# Fitting an antibody Fv to a bacterial KTSC domain

The site in question, on a bacterial KTSC domain-containing protein, posed a familiar chemical problem. Its helices and neighboring loops mix nonpolar side chains with amides, hydroxyls and acids that are already comfortable in water. A binder has to bury enough surface to make association worthwhile while repaying the hydrogen bonds it displaces.

Target sequence: MKRLPVRSSNLSSIGYDEGVLEIEFKTRKIYQYHNVPNIVYEQLMSAQSHGKYFASNIKKSYSYSKLR

Starting Fv: VH: QVQLQESGAELVRPGASVKLSCKASGYTYTNDYINWVKQRPGQGLEWIGNIFPGNGITNYNQKFKDKATLTVDKSSNTAYIQLSSPTSEDSAVYYCTRLDRRPLYWGQGTTLTVSA VL: DIQLTQSPALMSASPGEKVTMTCSASSSVGNMYWYQQKPRSSPKPWIYLTSKLISGVPARFSGSGSGTSYSLTISSMEAEDAATYYCQQFLGLRITFGGGTKLELK

Computed backbone of the complex, before any changes:
């Protein structure tokens, strides 16, 4: 999945494809969040703080898989 | 072209089971949430809940968790809302919507009338 | 859940007047969405991501805000703008609507 780099203290890059939100963290760990609405991805990418939005709206709201 | 086709108007007696339908076409049905919204005459919009057709996971507004049951039939691309023990307070227009991505779509609404 | 409070509940404006209505959230949200609804019609998407107009929406409309305070503005009222306007937000998988502002032609 192609990811876009972001400015964040905790997140390195973010990608989205058909309900799957993929996040690379500064630790280089990569998680995929499932069944994520596209509108949530749009809100995340438009947020003043990607990390704060992720923690508040995504981290505990969706099932996920760890890729590495 | 995305379309959300809702079932026709319903007139039911109090307590009679009612199930409204919403058939989706023009996109990959399993990948976008279907939301249900209630609007009583002359009143605002209330979110009832949503369902993810791909796996059937539902989320409900607490107000409606004991009133509404959301289901899907993936083979017909149809979502359903079933209302338990209808009363006059359930008389409203019920919209199915796709709000996950643009373009955003609202069905035309199904009018439910619950009368003695 | 986040509560959205729209003000005023009812307002009127003459053609050419500037119209501003507000939507307040009980806690900070990232963006606001707006819908226009006319009688006997489903709500129509109007403004998304706080300030972006849906295709076909007249340029006299604008949206602004951040945090807990958002607004919809019509720079010059037209007769066809008489409608009820609803704000909406997403929190994870959950949705909240405001109570609506009914805008009438004076």
């Amino acid at each position: 999945m192609k990811r876009l780099p972001v400015r964040s203290s905790n997140l390195s890059s973010i990608g989205y494809d058909e309900g799957v939100l993929e996040i690379e963290f500064k630790t280089r760990k990569i998680y995929q969040y499932h069944n994520v609405p596209n509108i949530v991805y749009e809100q995340l990418m438009s947020a003043q703080s990607h990390g704060k939005y992720f923690a508040s709206n995504i981290k505990k709201s969706y099932s996920y898989s760890k890729l590495r | 072209q995305v379309q959300l086709q809702e079932s026709g108007a319903e007139l039911v007696r109090p307590g009679a089971s009612v199930k409204l339908s919403c058939k989706a076409s023009g996109y990959t049905y399993t990948n976008d949430y279907i939301n249900w919204v209630k609007q009583r005459p002359g009143q605002g919009l209330e979110w009832i809940g949503n369902i993810f057709p791909g796996n059937g996971i539902t989320n409900y507004n607490q107000k409606f968790k004991d009133k509404a049951t959301l289901t899907v039939d993936k083979s017909s691309n149809t979502a359903y809302i079933q209302l338990s023990s209808p009363t006059s307070e359930d008389s409203a227009v019920y919209y199915c919507t796709r709000l996950d991505r643009r373009p955003l779509y609202w069905g035309q609404g199904t009018t439910l009338t619950v009368s003695a | 859940d986040i509560q959205l409070t729209q003000s005023p509940a009812l307002m009127s404006a003459s053609p050419g007047e500037k119209v501003t209505m507000t939507c307040s959230a009980s806690s900070s949200v990232g963006n606001m969405y707006w819908y226009q609804q006319k009688p006997r019609s489903s709500p129509k998407p109007w403004i998304y991501l706080t300030s972006k107009l849906i295709s076909g929406v007249p340029a006299r409309f604008s949206g602004s805000g951040s945090g807990t305070s958002y607004s919809l503005t019509i720079s010059s009222m037209e007769a066809e703008d008489a409608a009820t306007y609803y704000c909406q937000q997403f929190l994870g998988l959950r949705i909240t609507f405001g109570g609506g502002t009914k805008l009438e032609l004076k």

Nothing here was measured: the structures were predicted, and each mutation's effect was inferred from a computed assessment of the interface. HC and LC denote the binder's heavy and light chains, numbered sequentially rather than by an antibody scheme. Each variant was made from the working design, meaning the best one up to that point.

## LC G92→W and LC L93→Y

This variant put two large aromatics into CDR-L3. The starting Fv had no reliably predicted placement on the target, so neither original residue had assignable contacts. The variant's predicted grip loosened. Its placement was also uncertain, leaving no structural explanation, and both mutations were dropped.

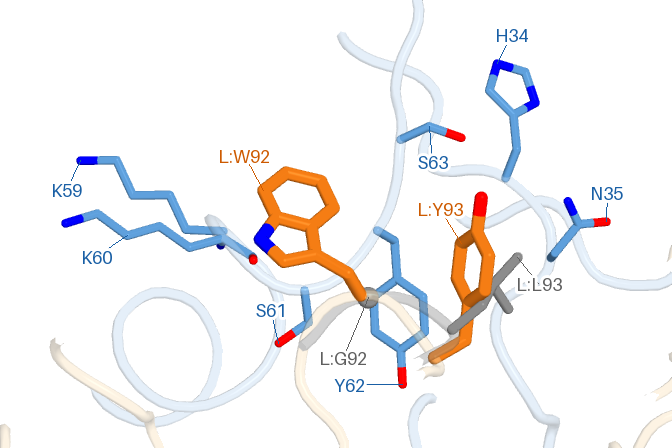
LC G92→W and LC L93→Y near target H34, N35 and K59 through S63, with the old binder laid onto the new pose, old side chains in gray, new ones in orange and target residues in blue. The close-ups each come from a single predicted structure, whose polar contacts are dashed; the discussion ignores those that don't recur across predictions.

## LC G92→I

Here the same CDR-L3 glycine, with no known partner, was changed alone to a branched aliphatic residue. The variant was predicted to bind less strongly than the working design, and it found no dependable pose. Isoleucine restricts a backbone much more than glycine does, but the model could not show whether that mattered.

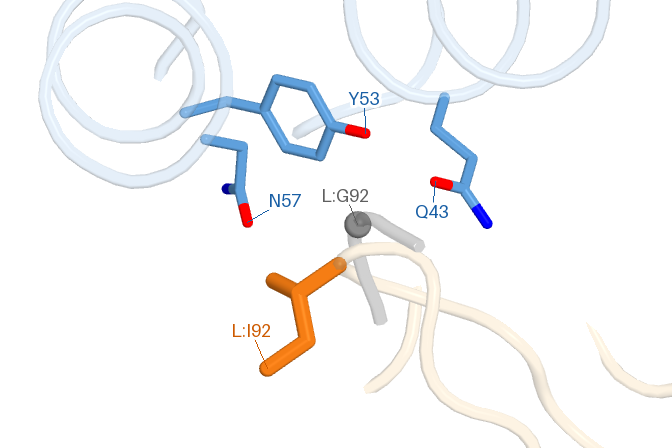
LC G92→I near target Q43, Y53 and N57, with the old binder laid onto the new pose.

## HC L99→K and LC L91→A

Two leucines without assignable contacts were replaced, adding a charge in CDR-H3 and trimming a side chain in CDR-L3. Predicted binding worsened. The complex remained poorly defined, and the loss could not be pinned on either mutation.

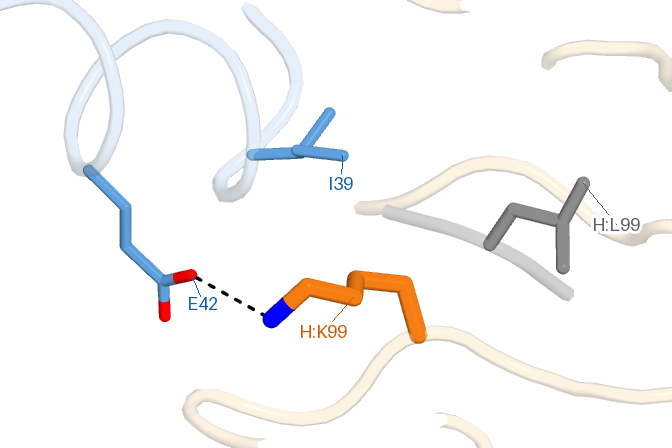
HC L99→K with target I39 and E42.

## HC L99→V

This mutation kept the CDR-H3 position nonpolar but shortened it by one carbon. The leucine's partners were still unknown. The modelled grip weakened, with no trustworthy geometry to say why, so leucine stayed.

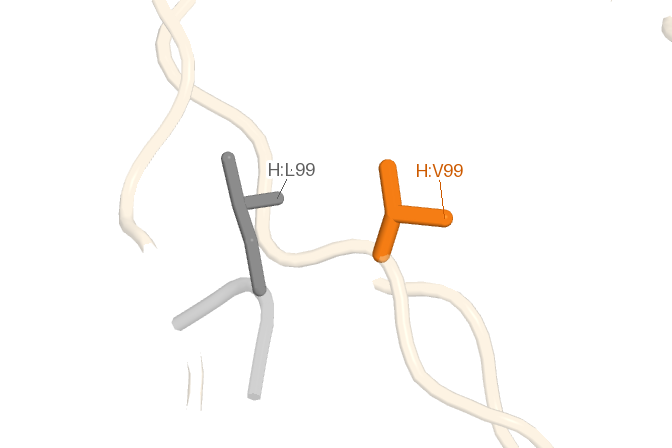
HC L99→V, with no target residue close enough to draw.

## HC N31→R

In CDR-H1, an asparagine with no established contact became a long, positively charged arginine. This variant was expected to bind less strongly than the working design. The added charge produced no settled pose, and the mutation was discarded.

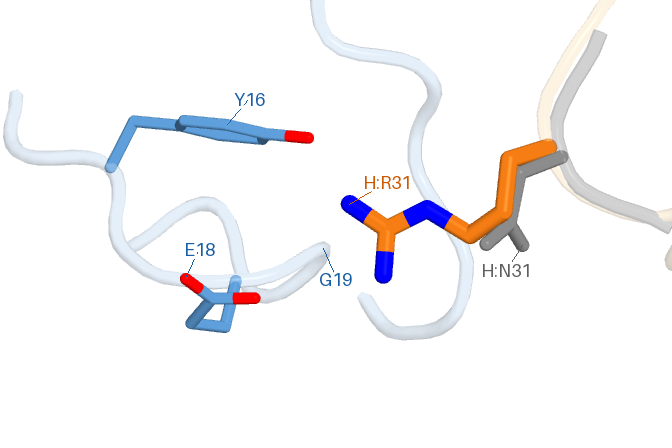
HC N31→R near target Y16, E18 and G19, with the old binder laid onto the new pose.

## HC L99→V and HC R102→K

The valine was tried again alongside a second conservative CDR-H3 mutation, neither original residue having defined contacts. Computed binding worsened. The Fv's position stayed ambiguous, so there were no contacts to interpret.

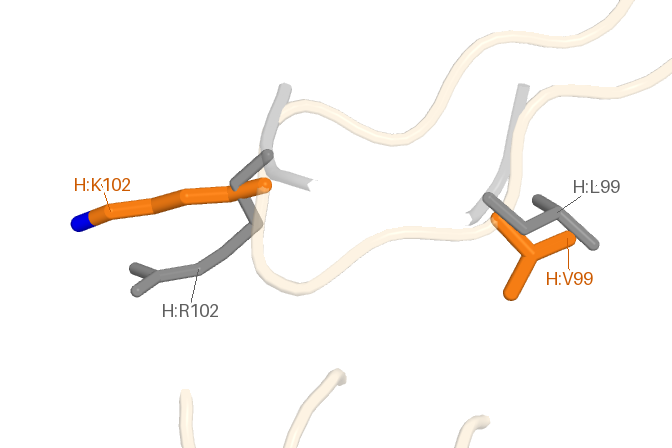
HC L99→V and HC R102→K, with the old binder laid onto the new pose and no target residue near enough to show.

## HC R102→K

On its own, this mutation preserved the charge of an arginine whose partners were unresolved. The predicted grip slackened, again without a reliable pose. Lysine lacks arginine's flat, multiply hydrogen-bonding guanidinium group, although that was only a possible explanation. The starting Fv remained the working design.

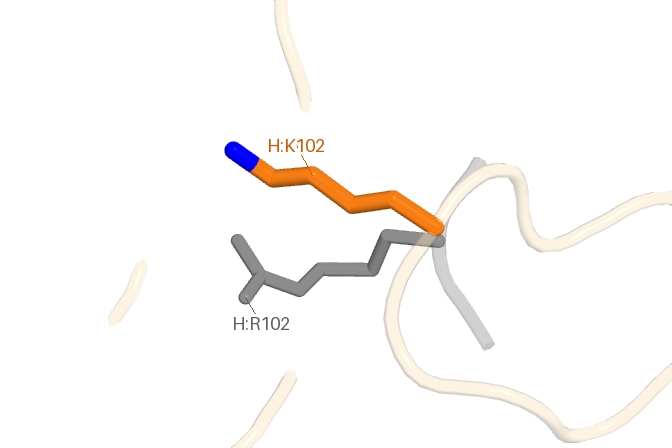
HC R102→K, with the old binder laid onto the new pose and no target residue within drawing range.

## LC N31→F

A small polar CDR-L1 residue, with no assignable contacts, became an aromatic one. The variant was predicted to bind far more strongly than the working design.

The Fv now had a well-defined pose, with LC F31 lying against target Q43, S46 and A47, where a helix runs into a loop. Small serine and alanine side chains let a ring approach closely, and glutamine offers methylene groups to rest on. That fit plausibly anchored the whole Fv. With no other mutation to share the credit, LC F31 entered the working design.

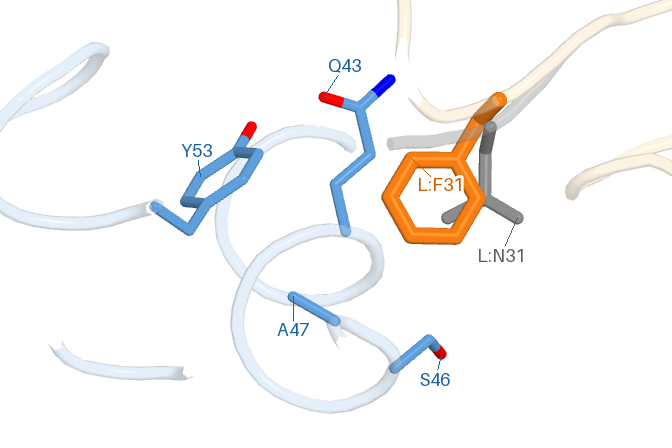
LC N31→F with target Q43, S46, A47 and Y53.

## HC L99→N and LC Y33→F

HC L99 only grazed target I39. LC Y33, in CDR-L1, packed against that same isoleucine and hydrogen-bonded to target Q43. With both mutated, predicted binding worsened sharply.

The defined pose disappeared. Phenylalanine lacks tyrosine's hydrogen-bonding hydroxyl, while asparagine would put an amide beside a nonpolar side chain. Either could have hurt, and neither was kept.

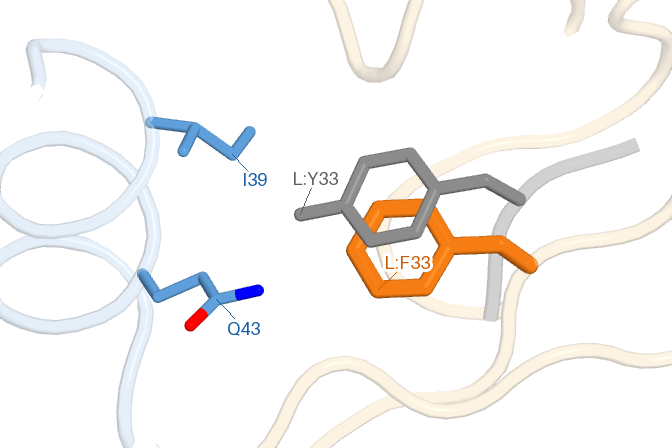
LC Y33→F with target I39 and Q43.

## LC L49→P and LC F90→H

LC L49, in CDR-L2, rested on target E42 and Q43. LC F90, in CDR-L3, covered target P37 and I39, and its backbone hydrogen-bonded to target Q43. The variant's modelled grip loosened greatly.

It could no longer be placed reliably. Proline may have distorted CDR-L2, and histidine was probably too polar for the patch under the phenylalanine, but their effects were not separated. Both were dropped.

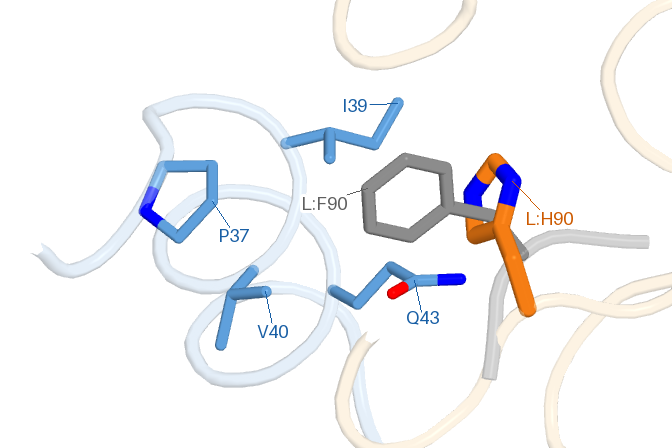
LC F90→H with target P37, I39, V40 and Q43.

## HC N31→S

HC N31, which hydrogen-bonded to target loop residue E18, was shortened to serine. The variant was predicted to bind about as strongly as the working design. Serine also hydrogen-bonded to target E18, suggesting that either small polar side chain could do the job. With no clear gain, asparagine stayed.

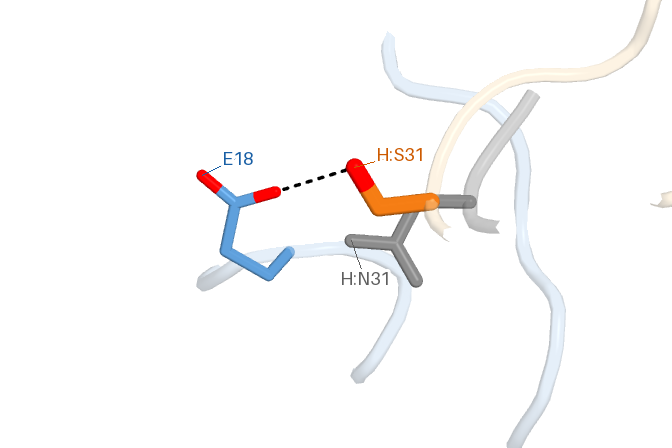
HC N31→S with target E18.

## HC G54→S and LC L91→K

HC G54, in CDR-H2, had no consistent target contact, and LC L91 just brushed target N57. Predicted binding with the pair improved greatly.

The new residues' own contacts did not explain this, since the serine still lacked a steady partner and the lysine only skimmed target N57. The changes lay elsewhere. HC D32 gained packing on target P37 and a hydrogen bond to the backbone of target N38, while HC N55 bonded to target N35. Meanwhile, HC D100 lost contacts with target P37 and I39, and HC R101 came off target N38. The heavy chain apparently reseated itself, though neither mutation could be credited alone. Both were carried forward.

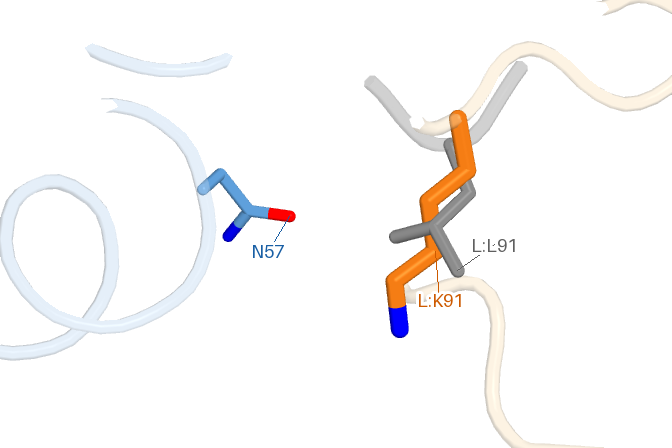
LC L91→K with target N57.

## HC N31→L and LC F90→L

HC N31 now packed against target E18 and hydrogen-bonded to it through both side chain and backbone. LC F90 spanned target P37, I39 and V40, with its backbone bonded to target Q43. The double-leucine variant was expected to bind far less strongly.

HC L31 still touched target E18 but made no hydrogen bonds, and LC L90 retained only target I39. Contacts from HC D32 to target P37, HC N55 to target N35 and LC F31 to target Y53 also went. Leucine seemingly replaced neither the amide's bonding nor the ring's breadth, though their shares of the loss were unknown. The working design was unchanged.

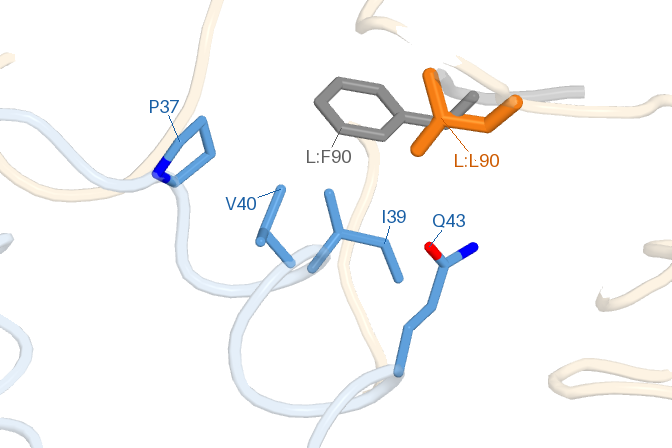
LC F90→L with target P37, I39, V40 and Q43.

## LC G30→D and LC G92→L

Two glycines, in CDR-L1 and CDR-L3, received side chains. Neither had touched the target consistently. The predicted grip tightened.

LC D30 lay against target Y53 and hydrogen-bonded to target N57. LC L92 packed on that asparagine, and LC K91 now hydrogen-bonded to it too. An amide both donates and accepts hydrogen bonds, so a carboxylate and an amine are sensible partners. These gains evidently outweighed the lost contacts of HC N55 with target N35, LC F31 with target Y53 and LC F90 with target P37.

Both mutations were kept. Bulky residues at LC 92 had appeared in losing variants of the starting Fv, so the difference could reflect leucine's shape, the established pose or the accompanying aspartate.

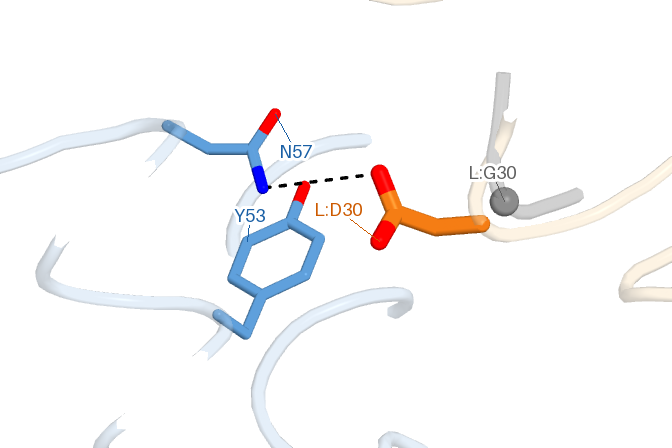
LC G30→D with target Y53 and N57.

## HC L99→T and LC Y33→F

HC L99 and LC Y33 both packed against target I39, and the tyrosine hydrogen-bonded to target Q43. Computed binding with these mutations worsened substantially.

Threonine still reached target I39, but LC F33 lost that contact and merely grazed target Q43. The LC F90 backbone bond to target Q43 also vanished, as did the HC D32 bond to target N38 and LC L49 packing on target S46. New HC N31 contacts with target E18 and G19 did not compensate. Both variants containing LC Y33→F fared badly, which pointed to the hydroxyl, but each also changed HC L99. Neither mutation was retained.

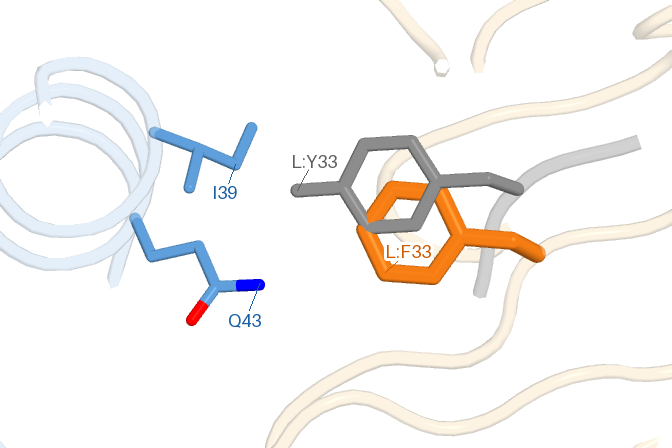
LC Y33→F with target I39 and Q43.

## The resulting design and the target's preferences

The best design carried HC G54→S with LC G30→D, N31→F, L91→K and G92→L. It had a confidently modelled interface and was predicted to bind far better than the start.

Final Fv: VH: QVQLQESGAELVRPGASVKLSCKASGYTYTNDYINWVKQRPGQGLEWIGNIFPSNGITNYNQKFKDKATLTVDKSSNTAYIQLSSPTSEDSAVYYCTRLDRRPLYWGQGTTLTVSA VL: DIQLTQSPALMSASPGEKVTMTCSASSSVDFMYWYQQKPRSSPKPWIYLTSKLISGVPARFSGSGSGTSYSLTISSMEAEDAATYYCQQFKLLRITFGGGTKLELK

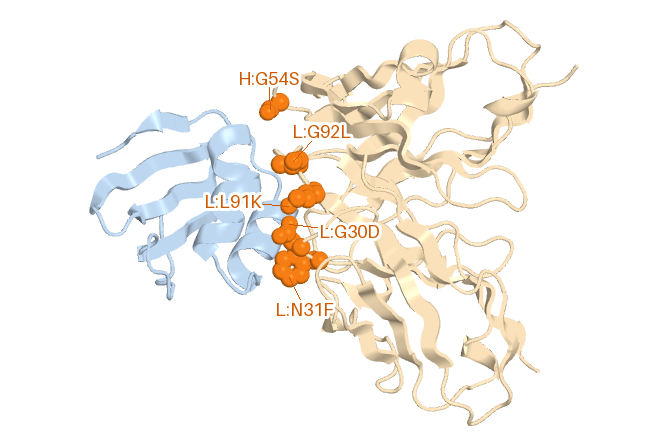
The whole final complex, with the target in pale blue, the binder in pale orange and side chains that differ from the start as orange spheres.

The predictions most clearly favored an aromatic ring at LC 31, against target Q43, S46 and A47. They also favored keeping nonpolar cover over target P37, I39 and V40, supplied collectively by HC Y33, HC L99, LC Y33, LC F90 and LC L93, with LC L49 alongside on the helix.

Around that patch, the models favored matched polar partners. Target Q43 took hydrogen bonds from LC Y33 and the LC F90 backbone, and target E42 formed a salt bridge with HC R102. Target E18 suited a small polar residue at HC 31, while the backbone of target N38 bonded to HC D32. Target N57 was met by an acid at LC 30, an amine at LC 91 and leucine at LC 92, although none of those three was tested alone.

The predictions argued against replacing HC L99 or HC R102, putting arginine or leucine at HC 31, removing the LC Y33 hydroxyl, shrinking or polarizing LC F90, and introducing proline at LC 49. Those cautions came from paired mutations or poorly defined complexes, so they were less certain than the case for phenylalanine at LC 31.